The target was a GGDEF domain-containing protein from Mycolicibacterium.

Target sequence: MVADIDHFKAVNDTAGHSGGDKVLIAFARVLIDAVGDGQPVGRIGGEEFAVLLAGTGLDAAVACAENIRTRVSAQTVDLSGGIASFTASFGIASGAAQSQLTHLVESADKALYKAKAAGRNQVSVGY

Starting nanobody, numbered sequentially along the chain: QVQLAESGGGLVQAGGSLRLSCAASGRGFSFFDQGWFRQAPGKERDFVAGIYILRGSTYYADSVKGRFTITRDNYKNTLYLQMDSLKPEDTAVYYCKGLLVERLTRDVSLVWGQGTLVTVSS

Modelled complex:
């Protein structure tokens, strides 16, 4: 699963880097809480995170991503000039246990691009 | 509790080199990413270089590309900044920063070091 914070550049432009940092912490916290112990979570870009859902079927991974998406949209963050909310978009790819992590991330990235192109704040699956 | 400690700052002639270190102390945490920032007198703190821990991918401010190299020693849990072809405008206090999660509490936080002074003389 690859996730990207929607409109993160706009957050930095409006609230500065300290505002962007608050959004990153809030987002990372939702990811960590939702996936539980033993599931790797990593930052792969300025606004992008990856989660490896080991031993998880595709339908369960989609349900996990939808749960995260909903919880993120319910977050509020105290930015200079007021309280803000944000959303995230998600790409899901699955593969065999021996699959290269880079290949899985690339496939999930293509699915993520579809979610963004379709209007953001949604989950897309790559096949 | 995680603490970051910078070292390796000092006085150097223009065109010279320095290597900064940032040691992370504490147990039971993982970084999402780490980076270097700098603050010149009377200026805001500016981004210098960063590394995303999962992929090991690095990124740089335009003003330091080709001159500075960020690296990380996973065994020592230490971040480095190799600074080459130093210029007087590189004079600043250099800070390291990390976004991290504590394994037991699952708390997510940002941590800053105390800074190390780099002075580049002409």
């Amino acid at each position: 699963m690859v996730a990207d914070i929607d409109h993160f550049k706009a957050v930095n432009d409006t609230a500065g880097h300290s505002g962007g940092d608050k959004v990153l912490i809030a987002f990372a916290r939702v990811l960590i809480d939702a996936v539980g112990d033993g599931q790797p979570v990593g930052r792969i870009g300025g606004e992008e995170f990856a989660v490896l859902l080991a031993g998880t079927g595709l339908d369960a991974a989609v349900a996990c991503a939808e749960n995260i998406r909903t919880r993120v949209s319910a977050q509020t963050v105290d930015l200079s000039g007021g309280i803000a909310s944000f959303t995230a978009s998600f790409g899901i790819a699955s593969g065999a246990a021996q699959s290269q992590l880079t290949h899985l991330v690339e496939s999930a990235d293509k699915a993520l691009y579809k979610a963004k192109a379709a209007g953001r704040n949604q989950v897309s699956v790559g096949y | 509790q995680v603490q970051l400690a910078e070292s390796g700052g000092g006085l150097v002639q223009a065109g010279g080199s320095l290597r900064l270190s940032c040691a992370a102390s504490g147990r039971g945490f993982s970084f999402f990413d780490q980076g270097w920032f700098r603050q010149a007198p009377g200026k805001e703190r500016d981004f210098v270089a960063g590394i995303y821990i999962l992929r090991g991918s690095t990124y740089y401010a335009d003003s330091v590309k080709g001159r500075f190299t960020i690296t990380r020693d996973n065994y020592k849990n230490t971040l480095y900044l190799q600074m080459d072809s130093l210029k007087p405008e590189d004079t600043a206090v250099y800070y390291c920063k990390g976004l991290l999660v504590e394994r037991l509490t699952r708390d997510v936080s940002l941590v800053w070091g105390q800074g190390t002074l780099v002075t580049v003389s002409s």

All structures, and all gains, losses and neutral effects described here, were computed rather than measured.

The first mutant combined Tyr52Thr and Leu110Tyr, which were predicted to impair binding severely. In the starting binder, Tyr52 of CDR2 lay along target residues Arg43 to Gly46 and hydrogen-bonded to the Gly46 backbone, while Leu110 of CDR3 rested on target Asp21 and Ile25. The mutant could not be placed reliably. Threonine may have been too short to replace the ring, but the two mutations were not separated.

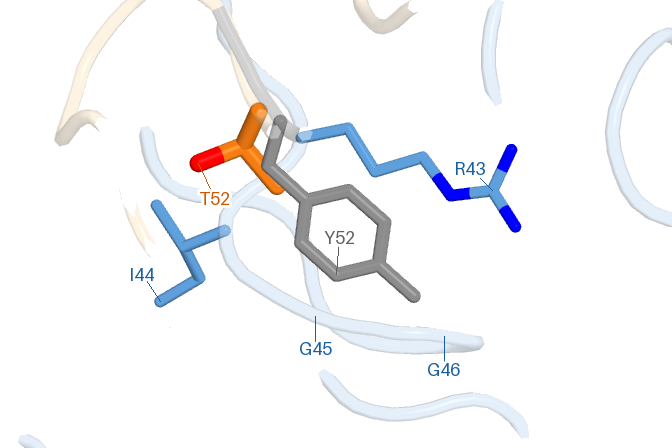
Tyr52Thr beside target Arg43 to Gly46, with the old side chain in gray, the new one in orange and target residues in blue. Only one of the repeated predictions is pictured each time, with dashes for its possible hydrogen bonds; only those that persist from model to model count as bonds in the text.

The Arg106His/Ser109Gly variant showed better predicted binding and became the running best. In CDR3, Arg106 had formed a salt bridge with target Asp37 and hydrogen bonds to the target backbone at Ile32 and Gly36. Histidine kept the packing against Ile32 and hydrogen-bonded to Asp37. Gly109 grazed target Ile25, whereas serine had made no lasting contact. These contacts did not readily explain the gain.

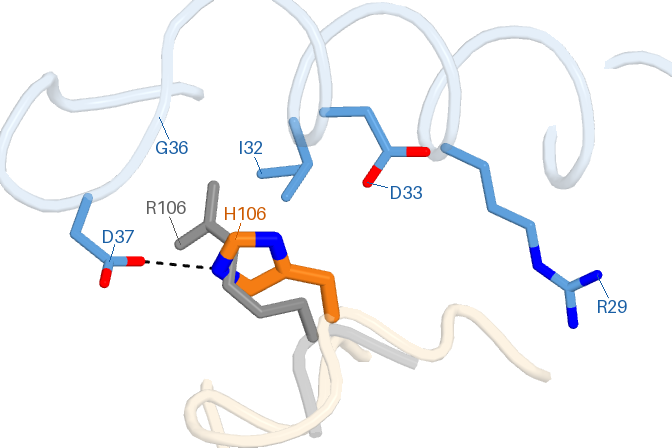
Arg106His with target Ile32, Gly36 and Asp37.

With Phe32Lys, Leu99Val, Val101Tyr and Val108Trp, predicted target engagement fell far below the running best. Phe32 of CDR1 had occupied a nonpolar patch formed by target Ala28, Ile32, Val41, Gly42 and Phe49. In CDR3, Val101 had met target Ile32, Val108 had covered target Ile25, Ala28 and Arg29, and Leu99 had made only glancing contact. No dependable complex emerged. A buried lysine charge or crowding by the new rings could have been responsible.

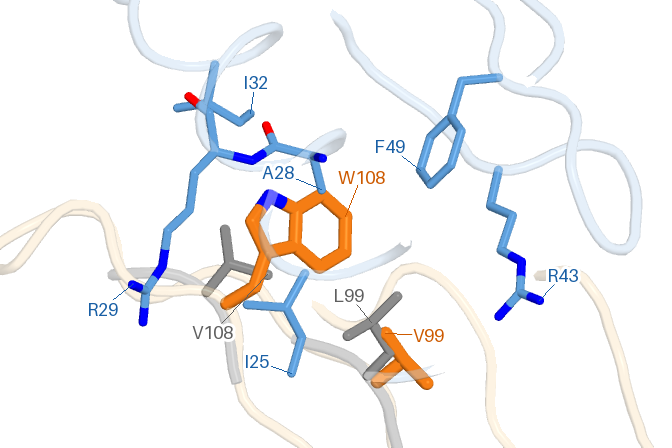
Val108Trp and Leu99Val overlaid on the earlier pose, near target Ile25, Ala28, Arg29 and Arg43.

Together, Phe32Leu, Asp33Glu, Arg103Ser and His106Gly seemed to diminish modelled affinity greatly. Binder Asp33, in CDR1, had formed a salt bridge with target Arg43, while His106 and, marginally, Arg103 had reached target Asp37. The mutant's position was uncertain. Glutamate preserved the charge but lengthened the side chain, and leucine removed the neighbouring ring, so CDR1 may have lost its fit.

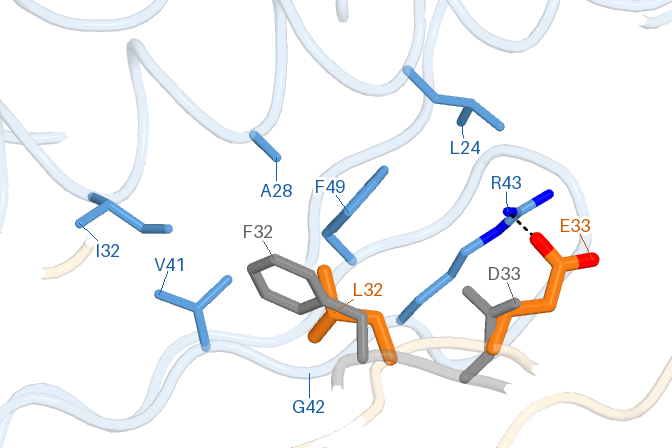
Phe32Leu and Asp33Glu with target Ala28, Ile32, Arg43 and Phe49.

The Phe32Gln/Leu110Phe form of the binder was predicted to grip the target less tightly. Gln32 hydrogen-bonded to the target backbone at Val41 and Arg43, but packed against Gly42 alone. Phe110 retained leucine's contacts with target Asp21 and Ile25. The likelier cause was therefore at position 32, where polar bonds apparently failed to repay the lost nonpolar burial.

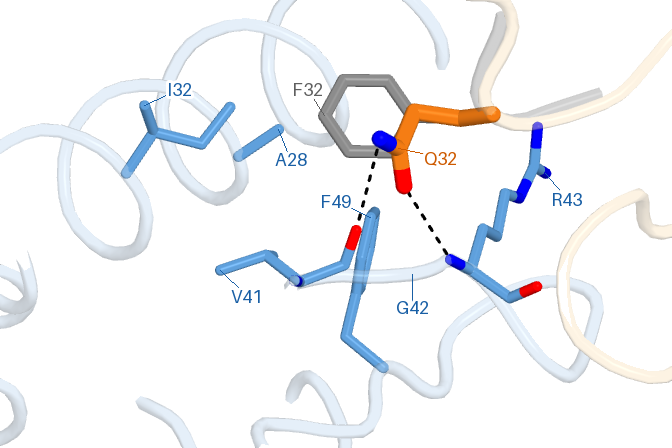
Phe32Gln with target Val41, Gly42, Arg43 and Phe49.

Arg55Leu was predicted to improve binding and was carried forward. Arginine at this CDR2 position had packed only against target Ile44, whereas leucine also reached Leu101 and Val105 on a target helix. Binder Leu54 gained contact with target Leu101 too, although Tyr52 stopped packing against target Gly46. This aliphatic surface probably suited a compact hydrocarbon side chain better than a charged one that is costly to strip of water.

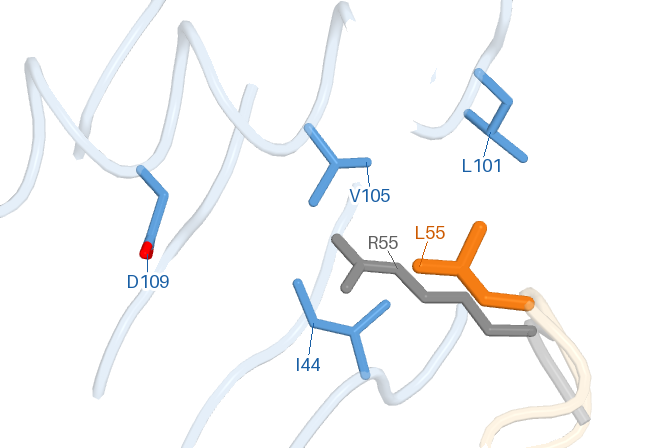
Arg55Leu with target Ile44, Leu101 and Val105.

The His106Lys variant showed essentially unchanged predicted binding and was not retained. Lysine kept the backbone hydrogen bond to target Arg29 and the packing against target Ile32. It exchanged histidine's hydrogen bonds to target Asp33 and Asp37 for a salt bridge with Asp37, apparently an even trade at this acidic site.

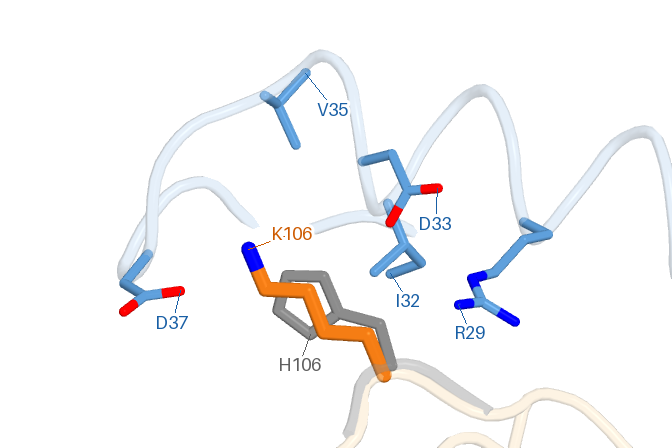
His106Lys with target Arg29, Ile32, Asp33 and Asp37.

Asp33Asn with Leu54Val sharply reduced predicted engagement relative to the running best. Asparagine removed the charge that had paired with target Arg43, and valine shortened a CDR2 side chain that had touched target Gly42, Ile44 and Leu101. Either loss could have mattered, and there was no trustworthy structure to distinguish them.

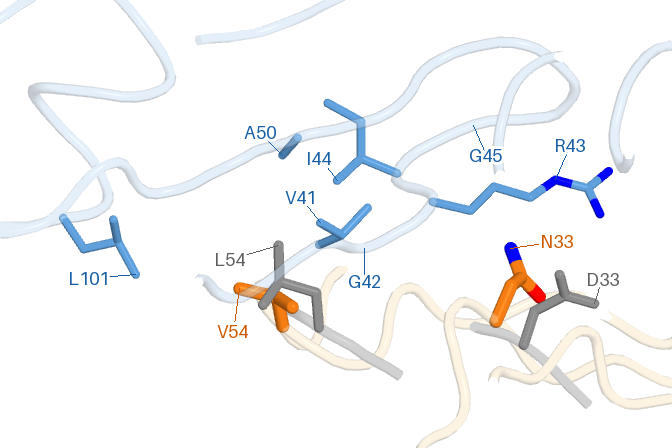
Leu54Val and Asp33Asn with target Gly42, Arg43, Ile44 and Leu101.

Phe32Ile appeared to lower computed affinity. The isoleucine met only target Arg43, abandoning the patch around target Ala28, Val41 and Phe49. Binder Leu54 also lost target Ile44, and Leu55 lost target Val105. Because this mutation stood alone, it suggested that hydrophobicity was insufficient at position 32 and that the reach and flat shape of the ring mattered.

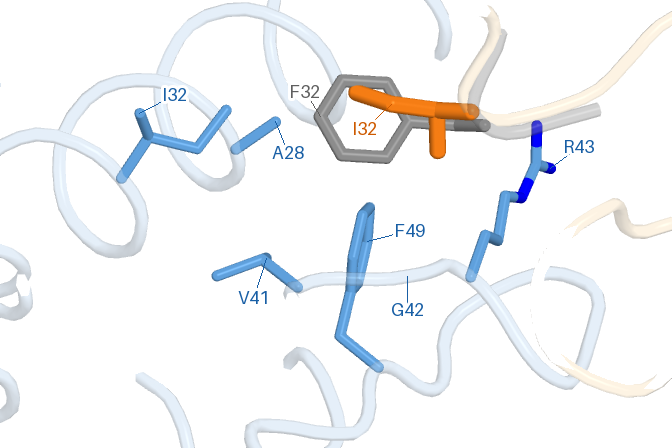
Phe32Ile with target Ala28, Val41, Arg43 and Phe49.

The Tyr52Arg form was expected to hold the target far less tightly. Arginine still lay along target Arg43, Ile44 and Gly45, but it lost the hydrogen bond to the Gly46 backbone and brought a positive charge close to Arg43. Repulsion plausibly added to the damage, as did the separation of binder Leu54 from target Ile44 and of Leu55 from target Val105.

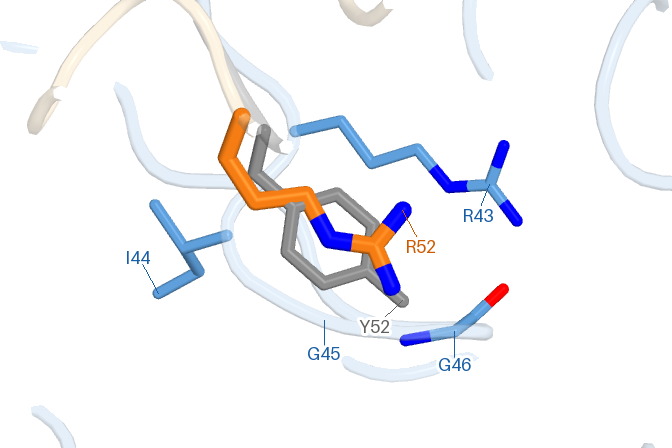
Tyr52Arg with target Arg43 to Gly46.

Tyr52Glu was also predicted to weaken binding greatly. Glutamate touched target Arg43 and Ile44 but formed neither a salt bridge nor the bond to Gly46. Binder Leu54 shifted from target Ile44 to Ala50, and new contacts from binder Tyr59 and Leu99 did not compensate. Since both charges fared badly, the common cause was probably the loss of tyrosine's ring and hydrogen bond.

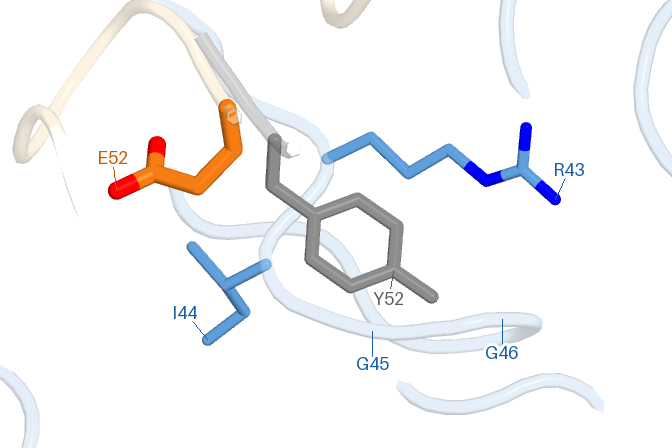
Tyr52Glu with target Arg43 to Gly46.

The Asp33Gln/Leu110Arg variant showed much poorer predicted binding. Glutamine could not preserve the salt bridge to target Arg43, and arginine replaced a leucine that had lain against target Asp21 and Ile25. Arginine might in principle have paired with Asp21, but no reliable arrangement was found to support this.

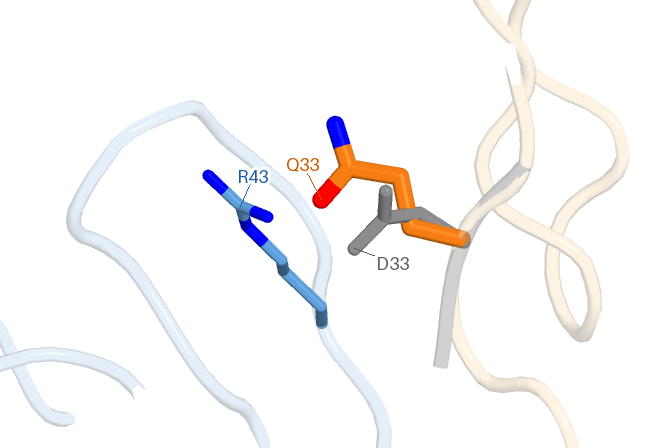
Asp33Gln overlaid on the earlier pose, beside target Arg43.

After Asp33Glu, Leu55Arg, Leu99Ile and His106Gly, modelled engagement was far weaker than in the running best. This mutant, whose placement was unresolved, gave up the leucine that reached target Leu101 and Val105 and the histidine that bonded to target Asp33 and Asp37. It also lengthened the partner of target Arg43. Reversing the favourable Arg55Leu mutation probably contributed, although its share was unknown.

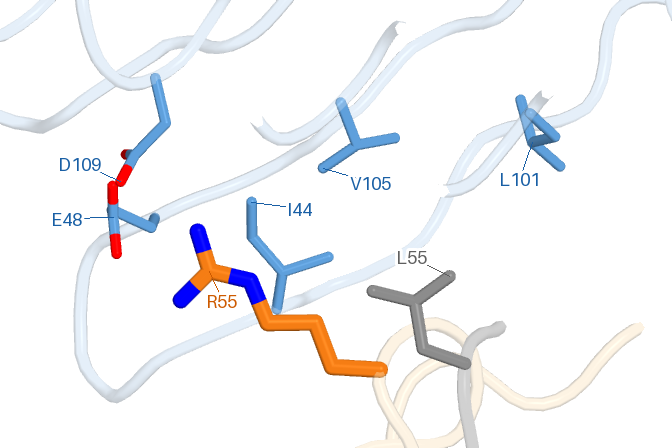
Leu55Arg with target Ile44, Leu101 and Val105.

The combination of Asp33Leu, Tyr52His, Leu55Phe and Leu110Tyr seemed to cut predicted affinity drastically. The binder adopted a different pose, with His52 on target Ala34, Phe55 on target Val35 and Gly36, and Tyr110 on target Thr70. Leu33 had no stable partner. Replacing two residues that had held target Arg43 may have released the binder from its original site.

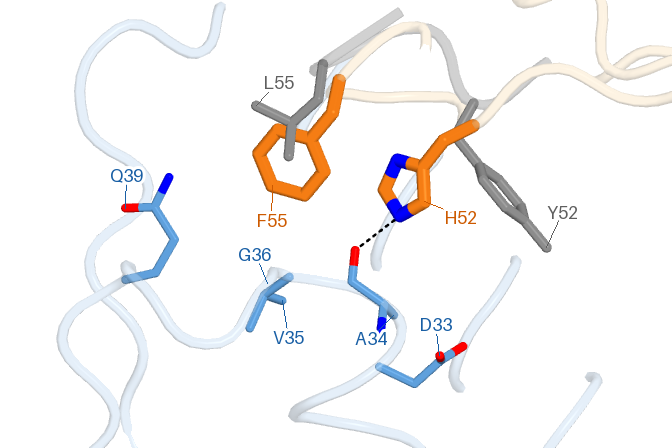
Leu55Phe and Tyr52His near target Ala34, Val35 and Gly36, with the old binder overlaid on the new pose.

The Leu99Ile form was computed to grip the target less firmly. Leucine had brushed target Ile25 and Arg43, and isoleucine added only faint contact with target Asp21 and Leu24. Binder Tyr52 regained its packing against target Gly46, but Leu55 lost target Val105 and His106 lost its bond to target Asp33. Branching nearer the backbone may have shifted the binder without filling the available space.

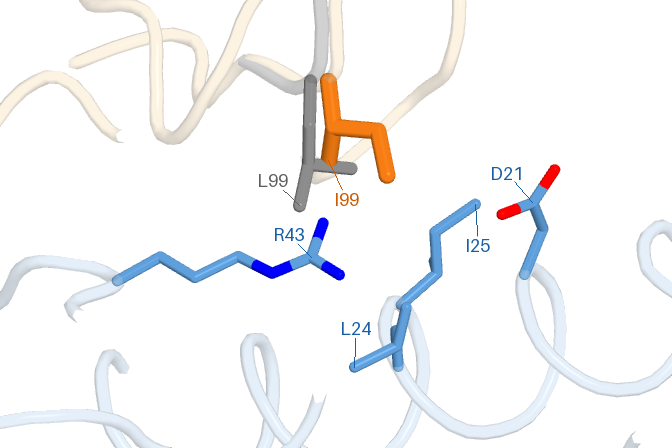
Leu99Ile with target Asp21, Leu24, Ile25 and Arg43.

His106Arg made little difference to predicted binding, so histidine stayed. Arginine recovered its salt bridge with target Asp37 and its bond to the target Ile32 backbone, while binder Leu55 lost target Val105. Histidine, lysine and arginine thus appeared interchangeable here. This hinted that Ser109Gly had contributed to the earlier gain, although the background now differed at position 55.

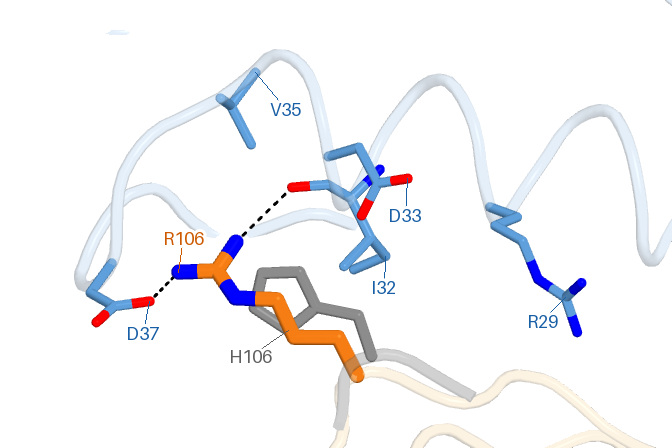
His106Arg with target Ile32, Asp33 and Asp37.

The Leu54Met/Leu99Phe/Leu100Phe/Leu110Tyr variant showed stronger predicted binding and became the running best. Met54 extended along target Pro40, Val41, Gly42 and Ile44, leaving Leu101. Phe99 settled against target Leu24, Ile25, Arg43 and Phe49, where leucine had hardly reached. Tyr110 kept the packing against target Asp21 and Ile25 and added a hydrogen bond to Asp21, while Phe100 made no consistent contact. Fuller packing and the new bond plausibly explained the gain, but no single mutation could be credited.

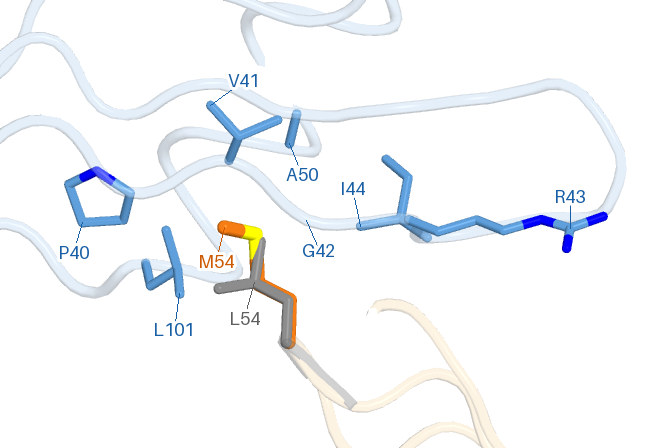
Leu54Met with target Pro40, Val41, Gly42 and Ile44.

With Phe32Leu, Asp33Arg, Tyr52Asp and Leu55Phe, predicted engagement dropped steeply relative to the running best. The mutations removed the rings that had covered the target's nonpolar patch and Arg43 to Gly45, turned the partner of Arg43 into a like charge, and added bulk beside target Ile44. No credible pose was obtained, so their separate effects remained unclear.

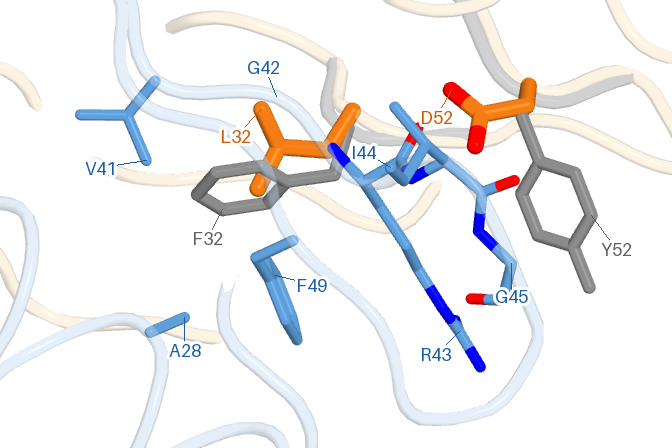
Phe32Leu and Tyr52Asp overlaid on the earlier pose, near target Val41 to Gly45 and Phe49.

The best design overall carried Leu54Met, Arg55Leu, Leu99Phe, Leu100Phe, Arg106His, Ser109Gly and Leu110Tyr, and was predicted to bind far better than the starting nanobody.

Final sequence: QVQLAESGGGLVQAGGSLRLSCAASGRGFSFFDQGWFRQAPGKERDFVAGIYIMLGSTYYADSVKGRFTITRDNYKNTLYLQMDSLKPEDTAVYYCKGFFVERLTHDVGYVWGQGTLVTVSS

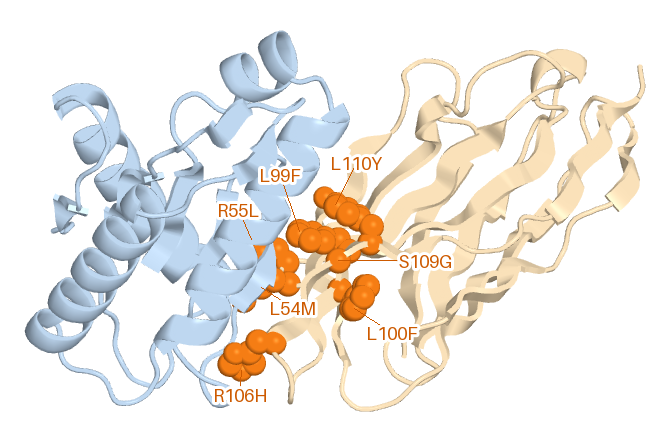
The final complex, with the target in pale blue, the binder in pale orange and side chains that differ from the start as orange spheres.

The predictions favoured a binder built around Phe32 in the nonpolar patch between the target's helix and strands, Asp33 paired with target Arg43, and Tyr52 bonded to the target Gly46 backbone. Single mutations supported the need for both rings. Every mutant lacking binder Asp33 fared far worse, although each carried other mutations.

Around this core, the predictions favoured leucine at binder position 55, facing target Ile44, Leu101 and Val105, and, as a group, Met54, Phe99 and Tyr110. Binder Val101 and Val108 supplied small nonpolar contacts with the target helix bearing Ile25 to Ile32, and binder Asp107 paired with its Arg29. Position 106 accepted histidine, lysine or arginine beside the target's aspartates. The changes to avoid were polar or aliphatic replacements for Phe32, either charge at position 52, isoleucine at position 99 and, less certainly, any alteration in the charge or length of binder Asp33.